Biochemist: The target is a GntR family transcriptional regulator from the Terrabacteria group.

Its sequence is: MKWILNEEEPIYIQIARAIEDEILQEGFLEEAQIPSTNELSRVYQINPATVLKGINLLVERNILYKKRGIGMFISTGAVSAIKETRKESFKQVVITNLLEEAKKLGISKKDLIEMIEMSKEEL

The starting minibinder is: GNLLDALPAFGFSPAALPIAEDFVRWYQREAERALEEGESVRSFHRRLRRAYRRHLRRLRRSGASEESARAFQRRLFLLALLFRLQARRYRARQ

This is the structural model for those sequences.
Amino acid sequence: MKWILNEEEPIYIQIARAIEDEILQEGFLEEAQIPSTNELSRVYQINPATVLKGINLLVERNILYKKRGIGMFISTGAVSAIKETRKESFKQVVITNLLEEAKKLGISKKDLIEMIEMSKEEL
Amino acid sequence: GNLLDALPAFGFSPAALPIAEDFVRWYQREAERALEEGESVRSFHRRLRRAYRRHLRRLRRSGASEESARAFQRRLFLLALLFRLQARRYRARQ
Repeated sequence: MKWILNEEEPIYIQIARAIEDEILQEGFLEEAQIPSTNELSRVYQINPATVLKGINLLVERNILYKKRGIGMFISTGAVSAIKETRKESFKQVVITNLLEEAKKLGISKKDLIEMIEMSKEEL
Repeated sequence: GNLLDALPAFGFSPAALPIAEDFVRWYQREAERALEEGESVRSFHRRLRRAYRRHLRRLRRSGASEESARAFQRRLFLLALLFRLQARRYRARQ
């Protein structure tokens, strides 16, 4: 994840990603209430409009939802949805970038697959 | 600004609020050290959760309401996220 963020991204995207990462951590249950936009803005000292823009990305993806008059909540199924989106992004972005770099270095797909199989890193 | 001044006090009973404030003071001290020493977010979050559980036990023993416990969980969320953002900013300056 971090190497995808080596490029400078707009702050609101970084906020949305950070919130997703915290949702994936143990101890934050689906359907739990999260802090309000104003609470997040005050603590992080970030423009409320910018925080709201990041939150809205997650609401549009059904990761968060609003209960009118009550607050913001983590949606049922949010963890699975985040993982599914990140797997798709992994295929479209991470794998594509890997193949592009492999081309520059003259590494074939066969060689690349062998490199993965011989790696001592565990998944 | 002072982190305690930025964090909401609502949702905490009078007995619970000082405990929540102690947790924030723990955060301020430990997060500064963690950033300076290059501690990973994963490692710091583990320590943060241990501190959270210690203070939550104190909060429960004080007779705190379920509302106070939920407010305390939101505080954990805020601090966990804050450290992740601070670590990114610190790394970007390197």

Structural biologist: None of these binders has been made or assayed, so the structures and binding effects are all predictions.

Biochemist: The binder's Arg89, in helix 4, has no lasting contact with the target. Which way does affinity move with R89A?

Structural biologist: It is predicted to stay about where it is. Ala89 only grazes the target's Trp3, and the arginine appears dispensable. The starting design remains the template, meaning the best design so far, on which each variant is built.

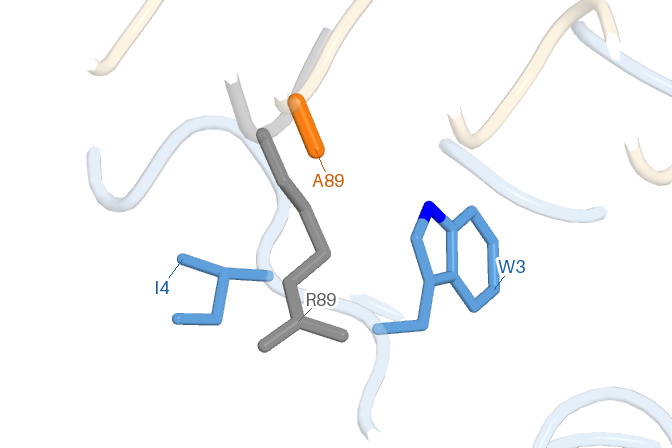
R89A near target Trp3 and Ile4, with the old side chain in gray, the new one in orange and target residues in blue. Dashes in these pictures mark polar contacts in a single prediction; the text follows the consensus of the predictions, so the two can differ.

Biochemist: Next door, Arg88 rests against the target's Leu5. Does binding go down after R88K?

Structural biologist: No, predicted binding stays level. Lys88 just brushes the target's Gln14. It keeps the positive charge, and the Leu5 contact seems to be worth little. The template keeps arginine.

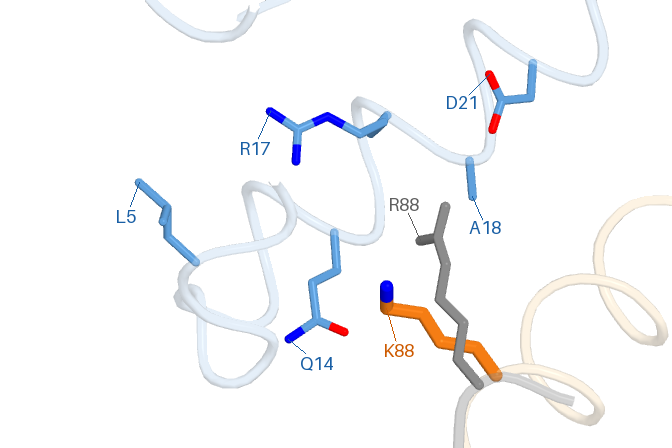
R88K with target Leu5, Gln14, Arg17, Ala18 and Asp21.

Biochemist: Arg91, late in helix 4, makes no consistent target contact. Is binding lost with R91M?

Structural biologist: No, it's predicted to be preserved. Methionine doesn't engage the target either, which probably explains the tolerance. The binder's His45 gains a hydrogen bond to the target's Gln25, but the template stands.

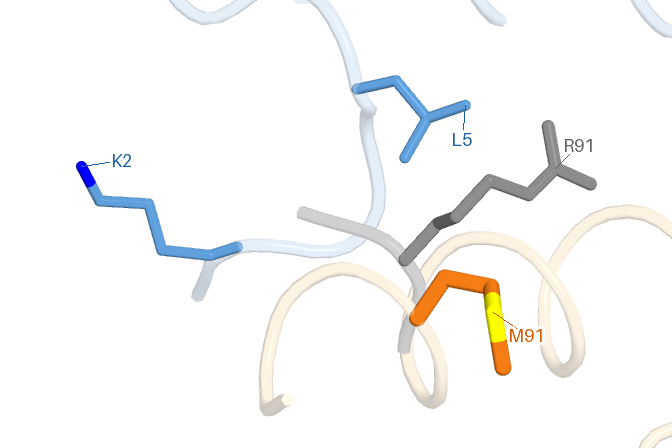
R91M with target Lys2 and Leu5.

Biochemist: Arg74 in helix 4 lies against the target's Gln33, Ile34 and Pro35. Would R74A make a stronger or a weaker candidate?

Structural biologist: Neither; it looks equivalent in the predictions and isn't kept. Ala74 retains only Ile34. Meanwhile, binder Phe77 picks up target Ile19 and Ile23, and binder Leu82 reaches target Val43, perhaps offsetting the loss.

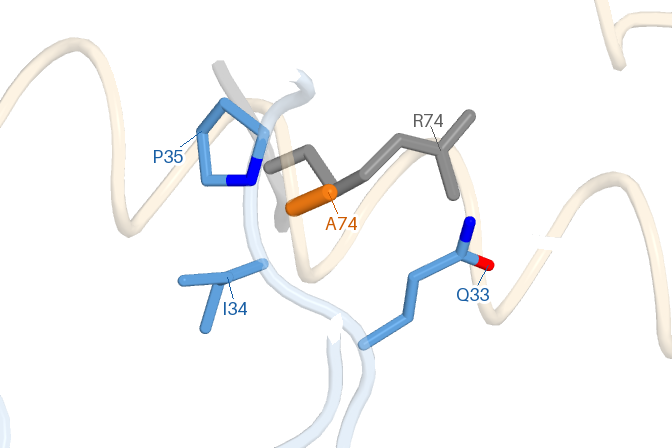
R74A with target Gln33, Ile34 and Pro35.

Biochemist: Ala6 in helix 1 grazes the target's Arg42 and Val43, and Gln73 in helix 4 grazes its Phe28. Where does affinity go with A6Y plus Q73L?

Structural biologist: Essentially nowhere, as computed. Leu73 settles against Phe28, a reasonable nonpolar pairing, while Tyr6 only skims the target's Arg42, Val43 and Gln45. The changes bring no evident net benefit, and neither is carried forward.

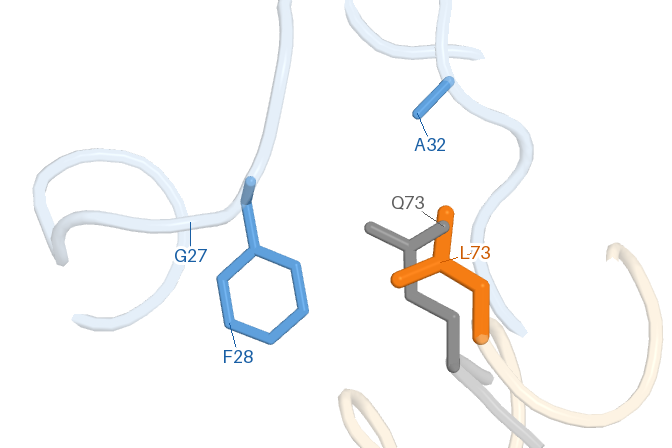
Q73L with target Gly27, Phe28 and Ala32.

Biochemist: Arg74 covers the target's Gln33 to Pro35, and Leu82, along the same helix, meets its Tyr44. Does binding fall with R74P and L82P together?

Structural biologist: Yes, predicted binding falls steeply, and both are discarded. No reliable bound arrangement emerges. Proline lacks the backbone amide hydrogen that a helix needs, so these substitutions probably distort helix 4, though their effects can't be separated.

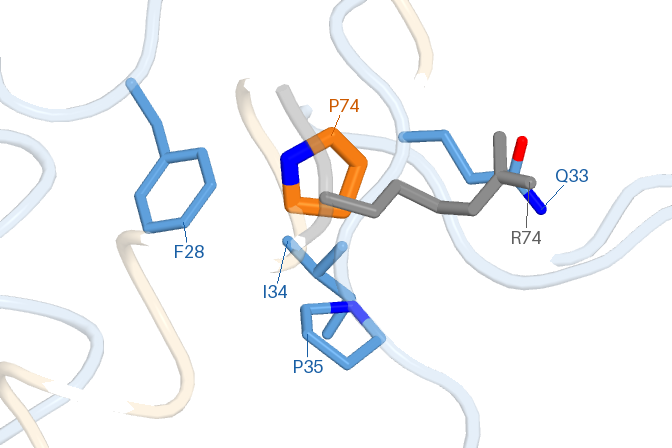
R74P with target Phe28, Gln33, Ile34 and Pro35.

Biochemist: Phe10 in helix 1 touches the target's Glu39, while Leu81 in helix 4 sits among its Ala18, Glu22 and Tyr44. Is binding lost with F10L plus L81E?

Structural biologist: Yes, modelled binding declines, so the template holds. The binder's placement becomes uncertain. Glutamate would bring a negative charge into a largely nonpolar site beside Glu22, a plausible penalty, but F10L may contribute too.

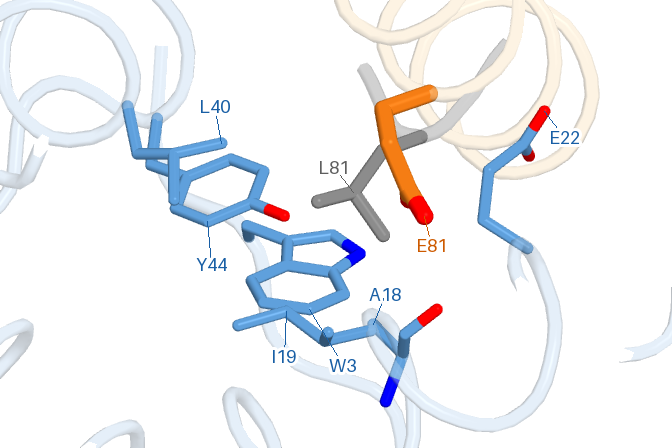
L81E with target Trp3, Ala18, Ile19, Glu22, Leu40 and Tyr44.

Biochemist: His45 in helix 3 lightly touches the target's Glu22 and Gln25. Is the H45R variant stronger or weaker?

Structural biologist: Its predicted binding seems equivalent. Arg45 forms a salt bridge with Glu22 and leans on Gln25, but binder Leu76 loses target Phe28. The gain and loss may cancel, and histidine stays.

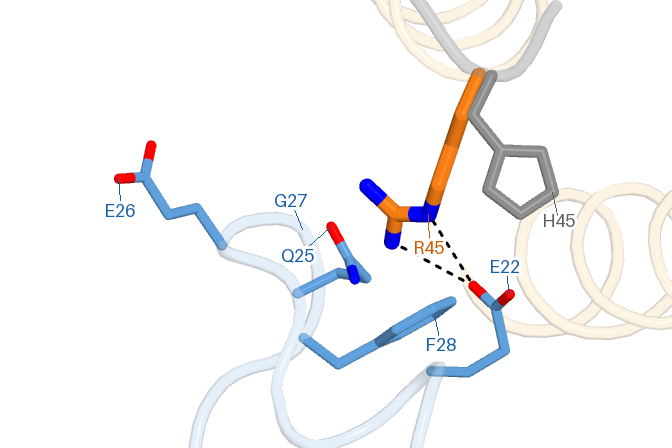
H45R with target Glu22, Gln25, Glu26, Gly27 and Phe28.

Biochemist: Leu3 in helix 1 has no stable target contact, and His45 has only those light ones. Which way does affinity move with L3A plus H45N?

Structural biologist: Sharply downward in the prediction, so neither is kept. The binder can't be placed with confidence, and the old contacts don't explain so large a drop. Asparagine is a poor helix former and Leu3 might support the binder's fold, but both ideas are conjecture.

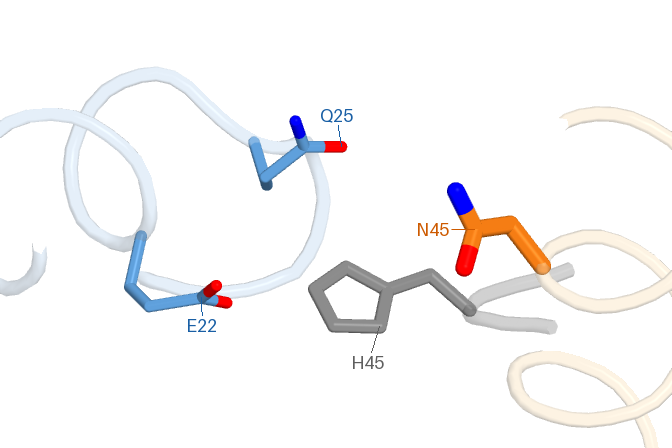
H45N, with the variant laid onto the template's pose, beside target Glu22 and Gln25.

Biochemist: Pro8 in helix 1 rests on the target's Glu39. Does P8A reduce binding?

Structural biologist: No, it is expected to stay level. Ala8 gives up that contact, while the backbone of binder Ala6 gains a hydrogen bond to target Arg42 and binder Leu82 meets target Val43. These may compensate, and the template is unchanged.

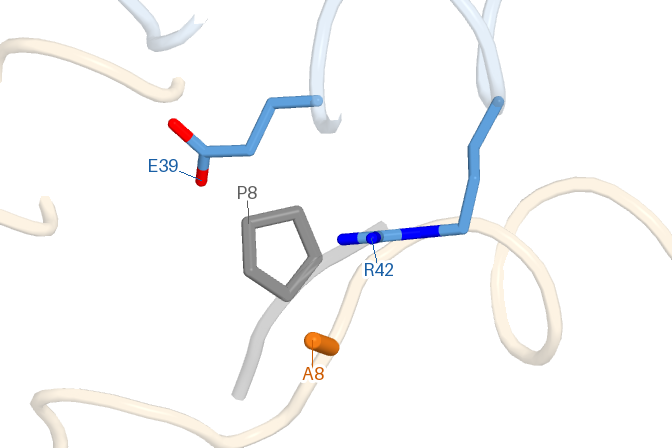
P8A with target Glu39 and Arg42.

Biochemist: Phe77 in helix 4 nestles among the target's Glu22, Phe28, Ile34 and Pro35. Is binding lost with F77R?

Structural biologist: Yes, predicted binding declines greatly, leaving no trustworthy pose. Although Glu22 offers an opposite charge, the site is mostly hydrophobic. Arginine probably sacrifices the ring's packing and is costly to bury there. Phenylalanine stays.

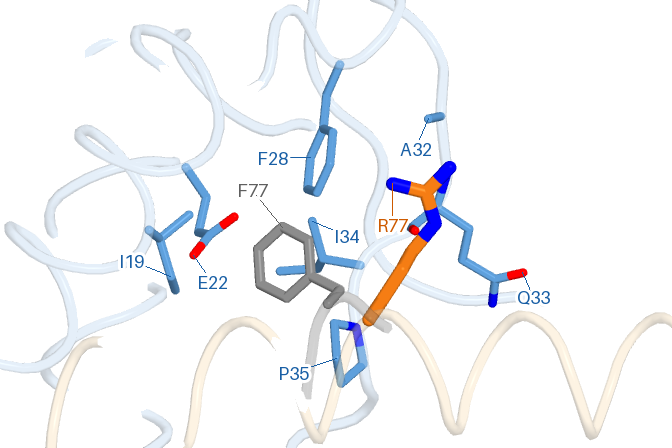
F77R amid target residues including Ile19, Glu22, Phe28, Ile34 and Pro35.

Biochemist: Arg49 in helix 3 hydrogen-bonds to the backbone of the target's Glu26, and binder Leu81 contacts target Ala18, Glu22 and Tyr44. Would R49M with L81V be stronger or weaker?

Structural biologist: Much stronger, the predictions suggest, and this variant becomes the template. Met49 only grazes target Gly27. Val81 keeps leucine's partners and adds target Ile19, which binder Phe77 now reaches too. Binder His45 hydrogen-bonds to target Glu22 and rests against Gln25 beside it. A shorter, still nonpolar side chain at 81 may let helix 4 sit more snugly, but neither substitution can be credited alone.

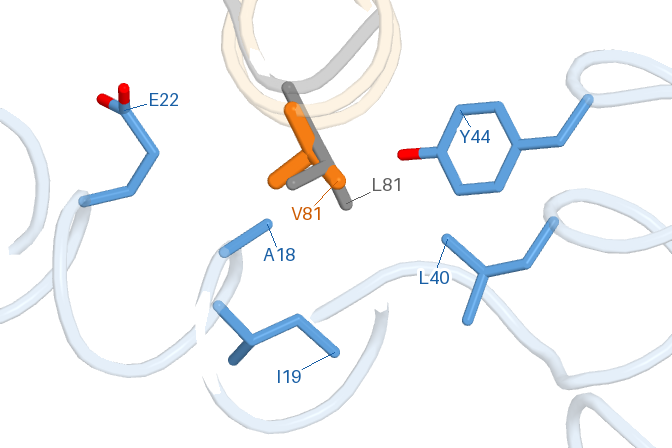
L81V with target Ala18, Ile19, Glu22, Leu40 and Tyr44.

Biochemist: Leu7 in helix 1 leans on the target's Val43. Where does L7E take the affinity?

Structural biologist: Computed affinity stays put, as does the template. Glu7 still touches Val43, though binder Pro8 loses target Glu39. Presumably the site is open enough for glutamate's carbon chain to pack while its charge stays in water.

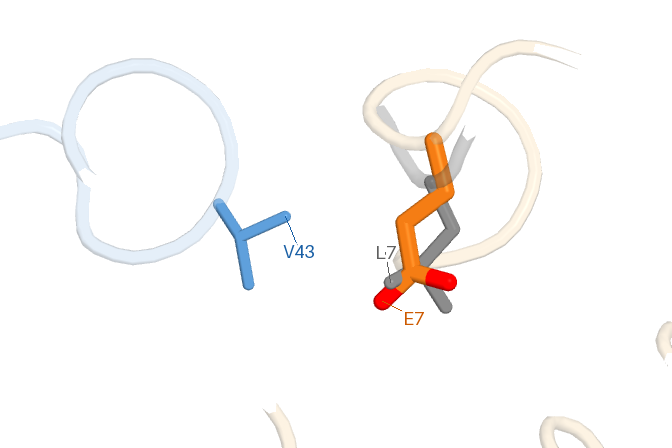
L7E with target Val43.

Biochemist: Binder Val81 now fits against target Ala18, Ile19, Glu22 and Tyr44, and binder Leu82 also touches that tyrosine. Does binding go down with V81K plus L82R?

Structural biologist: Yes, by a wide margin in the prediction, and both are dropped. The binder shifts. Lys81 keeps Glu22 and Tyr44 but trades Ala18 and Ile19 for target Trp3. Arg82 meets target Met1, with its backbone hydrogen-bonded to Tyr44. Binder Leu78 loses target Leu40, and binder His45 moves its hydrogen bond from Glu22 to the backbone of target Glu26. The pair of long, charged side chains probably can't be accommodated on this nonpolar patch.

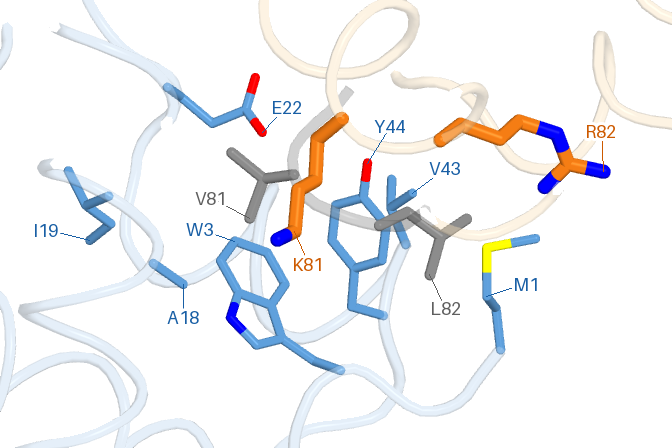
V81K and L82R with target Met1, Trp3, Ala18, Ile19, Glu22, Val43 and Tyr44.

Biochemist: The binder's own Arg42, in helix 3, has no persistent target contact. Is binding lost with R42M?

Structural biologist: No, it's preserved as modelled. Met42 scarcely reaches the target's Gln25, so the position is probably too peripheral to matter much. The substitution isn't adopted.

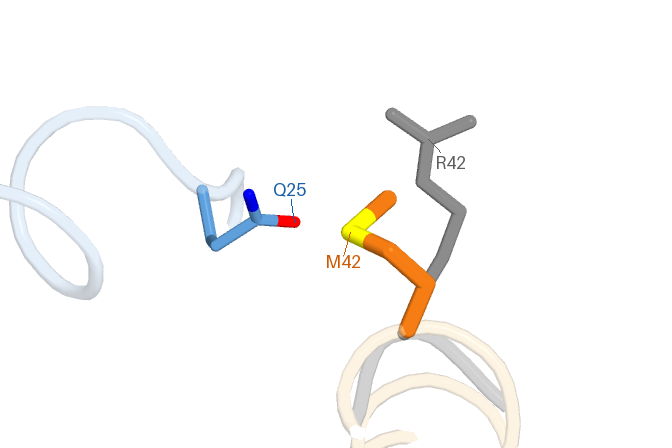
R42M with target Gln25.

Biochemist: Leu78 in helix 4 contacts the target's Pro35, Leu40, Val43 and Tyr44, and its backbone hydrogen-bonds to that tyrosine. Is L78A a stronger or a weaker candidate?

Structural biologist: Stronger, by prediction, and it joins the template. Ala78 packs only against Val43 but keeps the hydrogen bond, and binder Leu82 gains contact with Val43 as well. Leucine may have been crowding this spot, so touching more residues need not mean fitting better.

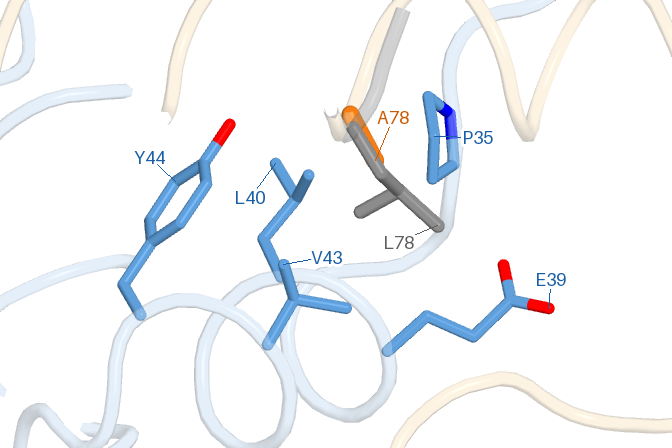
L78A with target Pro35, Glu39, Leu40, Val43 and Tyr44.

Biochemist: Leu85 in helix 4 sits among the target's Gln14, Ile15, Ala18 and Tyr44. Which way does affinity move with L85Y?

Structural biologist: Downward, as computed, so leucine stays. Tyr85 keeps Gln14 and Ile15 and reaches target Ile11 and Ile46, but loses Ala18 and Tyr44. The larger ring with its polar hydroxyl probably fits the hollow less well.

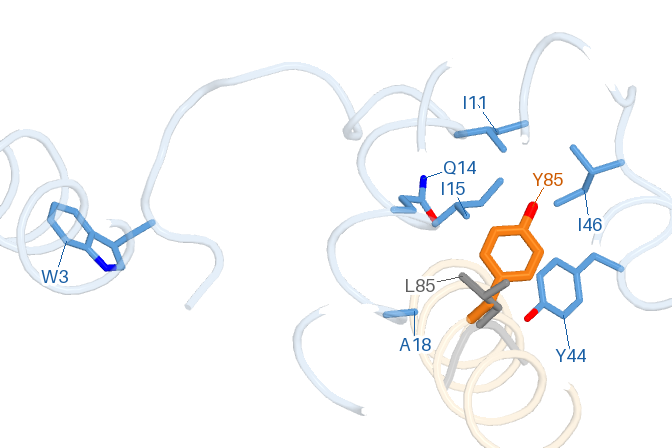
L85Y amid target residues including Ile11, Gln14, Ile15, Ala18, Tyr44 and Ile46.

Biochemist: Arg75 in helix 4 has no regular contact with the target. Does binding drop after R75L?

Structural biologist: No, predicted binding rises instead, and the substitution is kept. Leu75 doesn't engage the target either, so direct contact can't explain it. Helix 1 rearranges: its Leu3 meets target Val43, and its Ala9 and Phe10 meet target Glu39. Binder Leu7 and Pro8 lose their contacts, and binder Ala6 loses its hydrogen bond to target Arg42. Leucine may alter how the binder's helices settle together, though that is an inference.

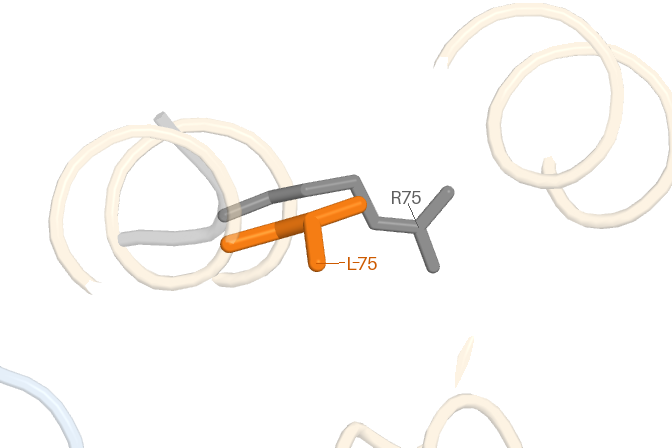
R75L, with no target residue close enough to be drawn.

Biochemist: Which design comes out best overall?

Structural biologist: The one carrying R49M, L81V, L78A and R75L. It is predicted to bind far better than the start, with a confidently modelled interface.

Its sequence is: GNLLDALPAFGFSPAALPIAEDFVRWYQREAERALEEGESVRSFHRRLMRAYRRHLRRLRRSGASEESARAFQRLLFALAVLFRLQARRYRARQ

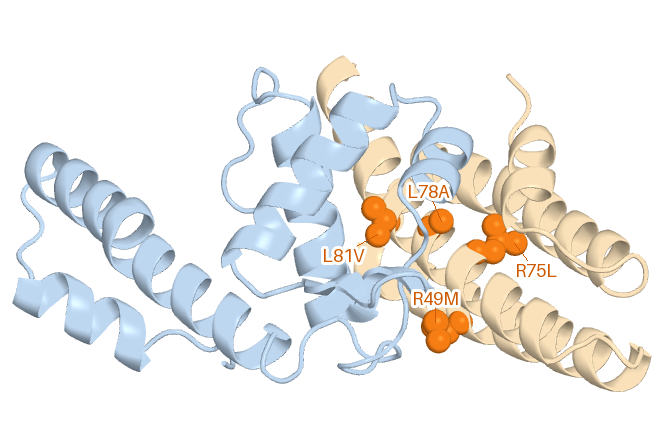
The whole final complex, with the target in pale blue, the binder in pale orange and side chains that differ from the start as orange spheres.

Biochemist: So what does this target want from a binder?

Structural biologist: The predictions favor a closely fitted nonpolar face on helix 4. That means an aromatic Phe77 against target Ile19, Ile23, Phe28, Ile34 and Pro35, and a small Ala78 against target Val43. A compact Val81, favored in combination with Met49, faces target Ala18, Ile19 and Tyr44. Leucines at 82 and 85 flank that tyrosine.

Polar contacts border this face. Binder Arg74 and Arg88 form salt bridges with target Glu39 and Glu9, respectively, while binder Arg84 and His45 engage target Glu22. Helix 1 covers target Glu39, Arg42 and Val43. This border looks more forgiving, since single substitutions at binder positions 7, 8, 45, 74 and 88 change little in the templates where they appear. Even so, residues with little or no contact can matter, as R75L and the L3A plus H45N pair suggest.

The predictions disfavor arginine at 77 and tyrosine at 85, and prefer alanine to leucine at 78. Judging from paired substitutions, they also favor keeping prolines out of helix 4 and charges away from positions 81 and 82.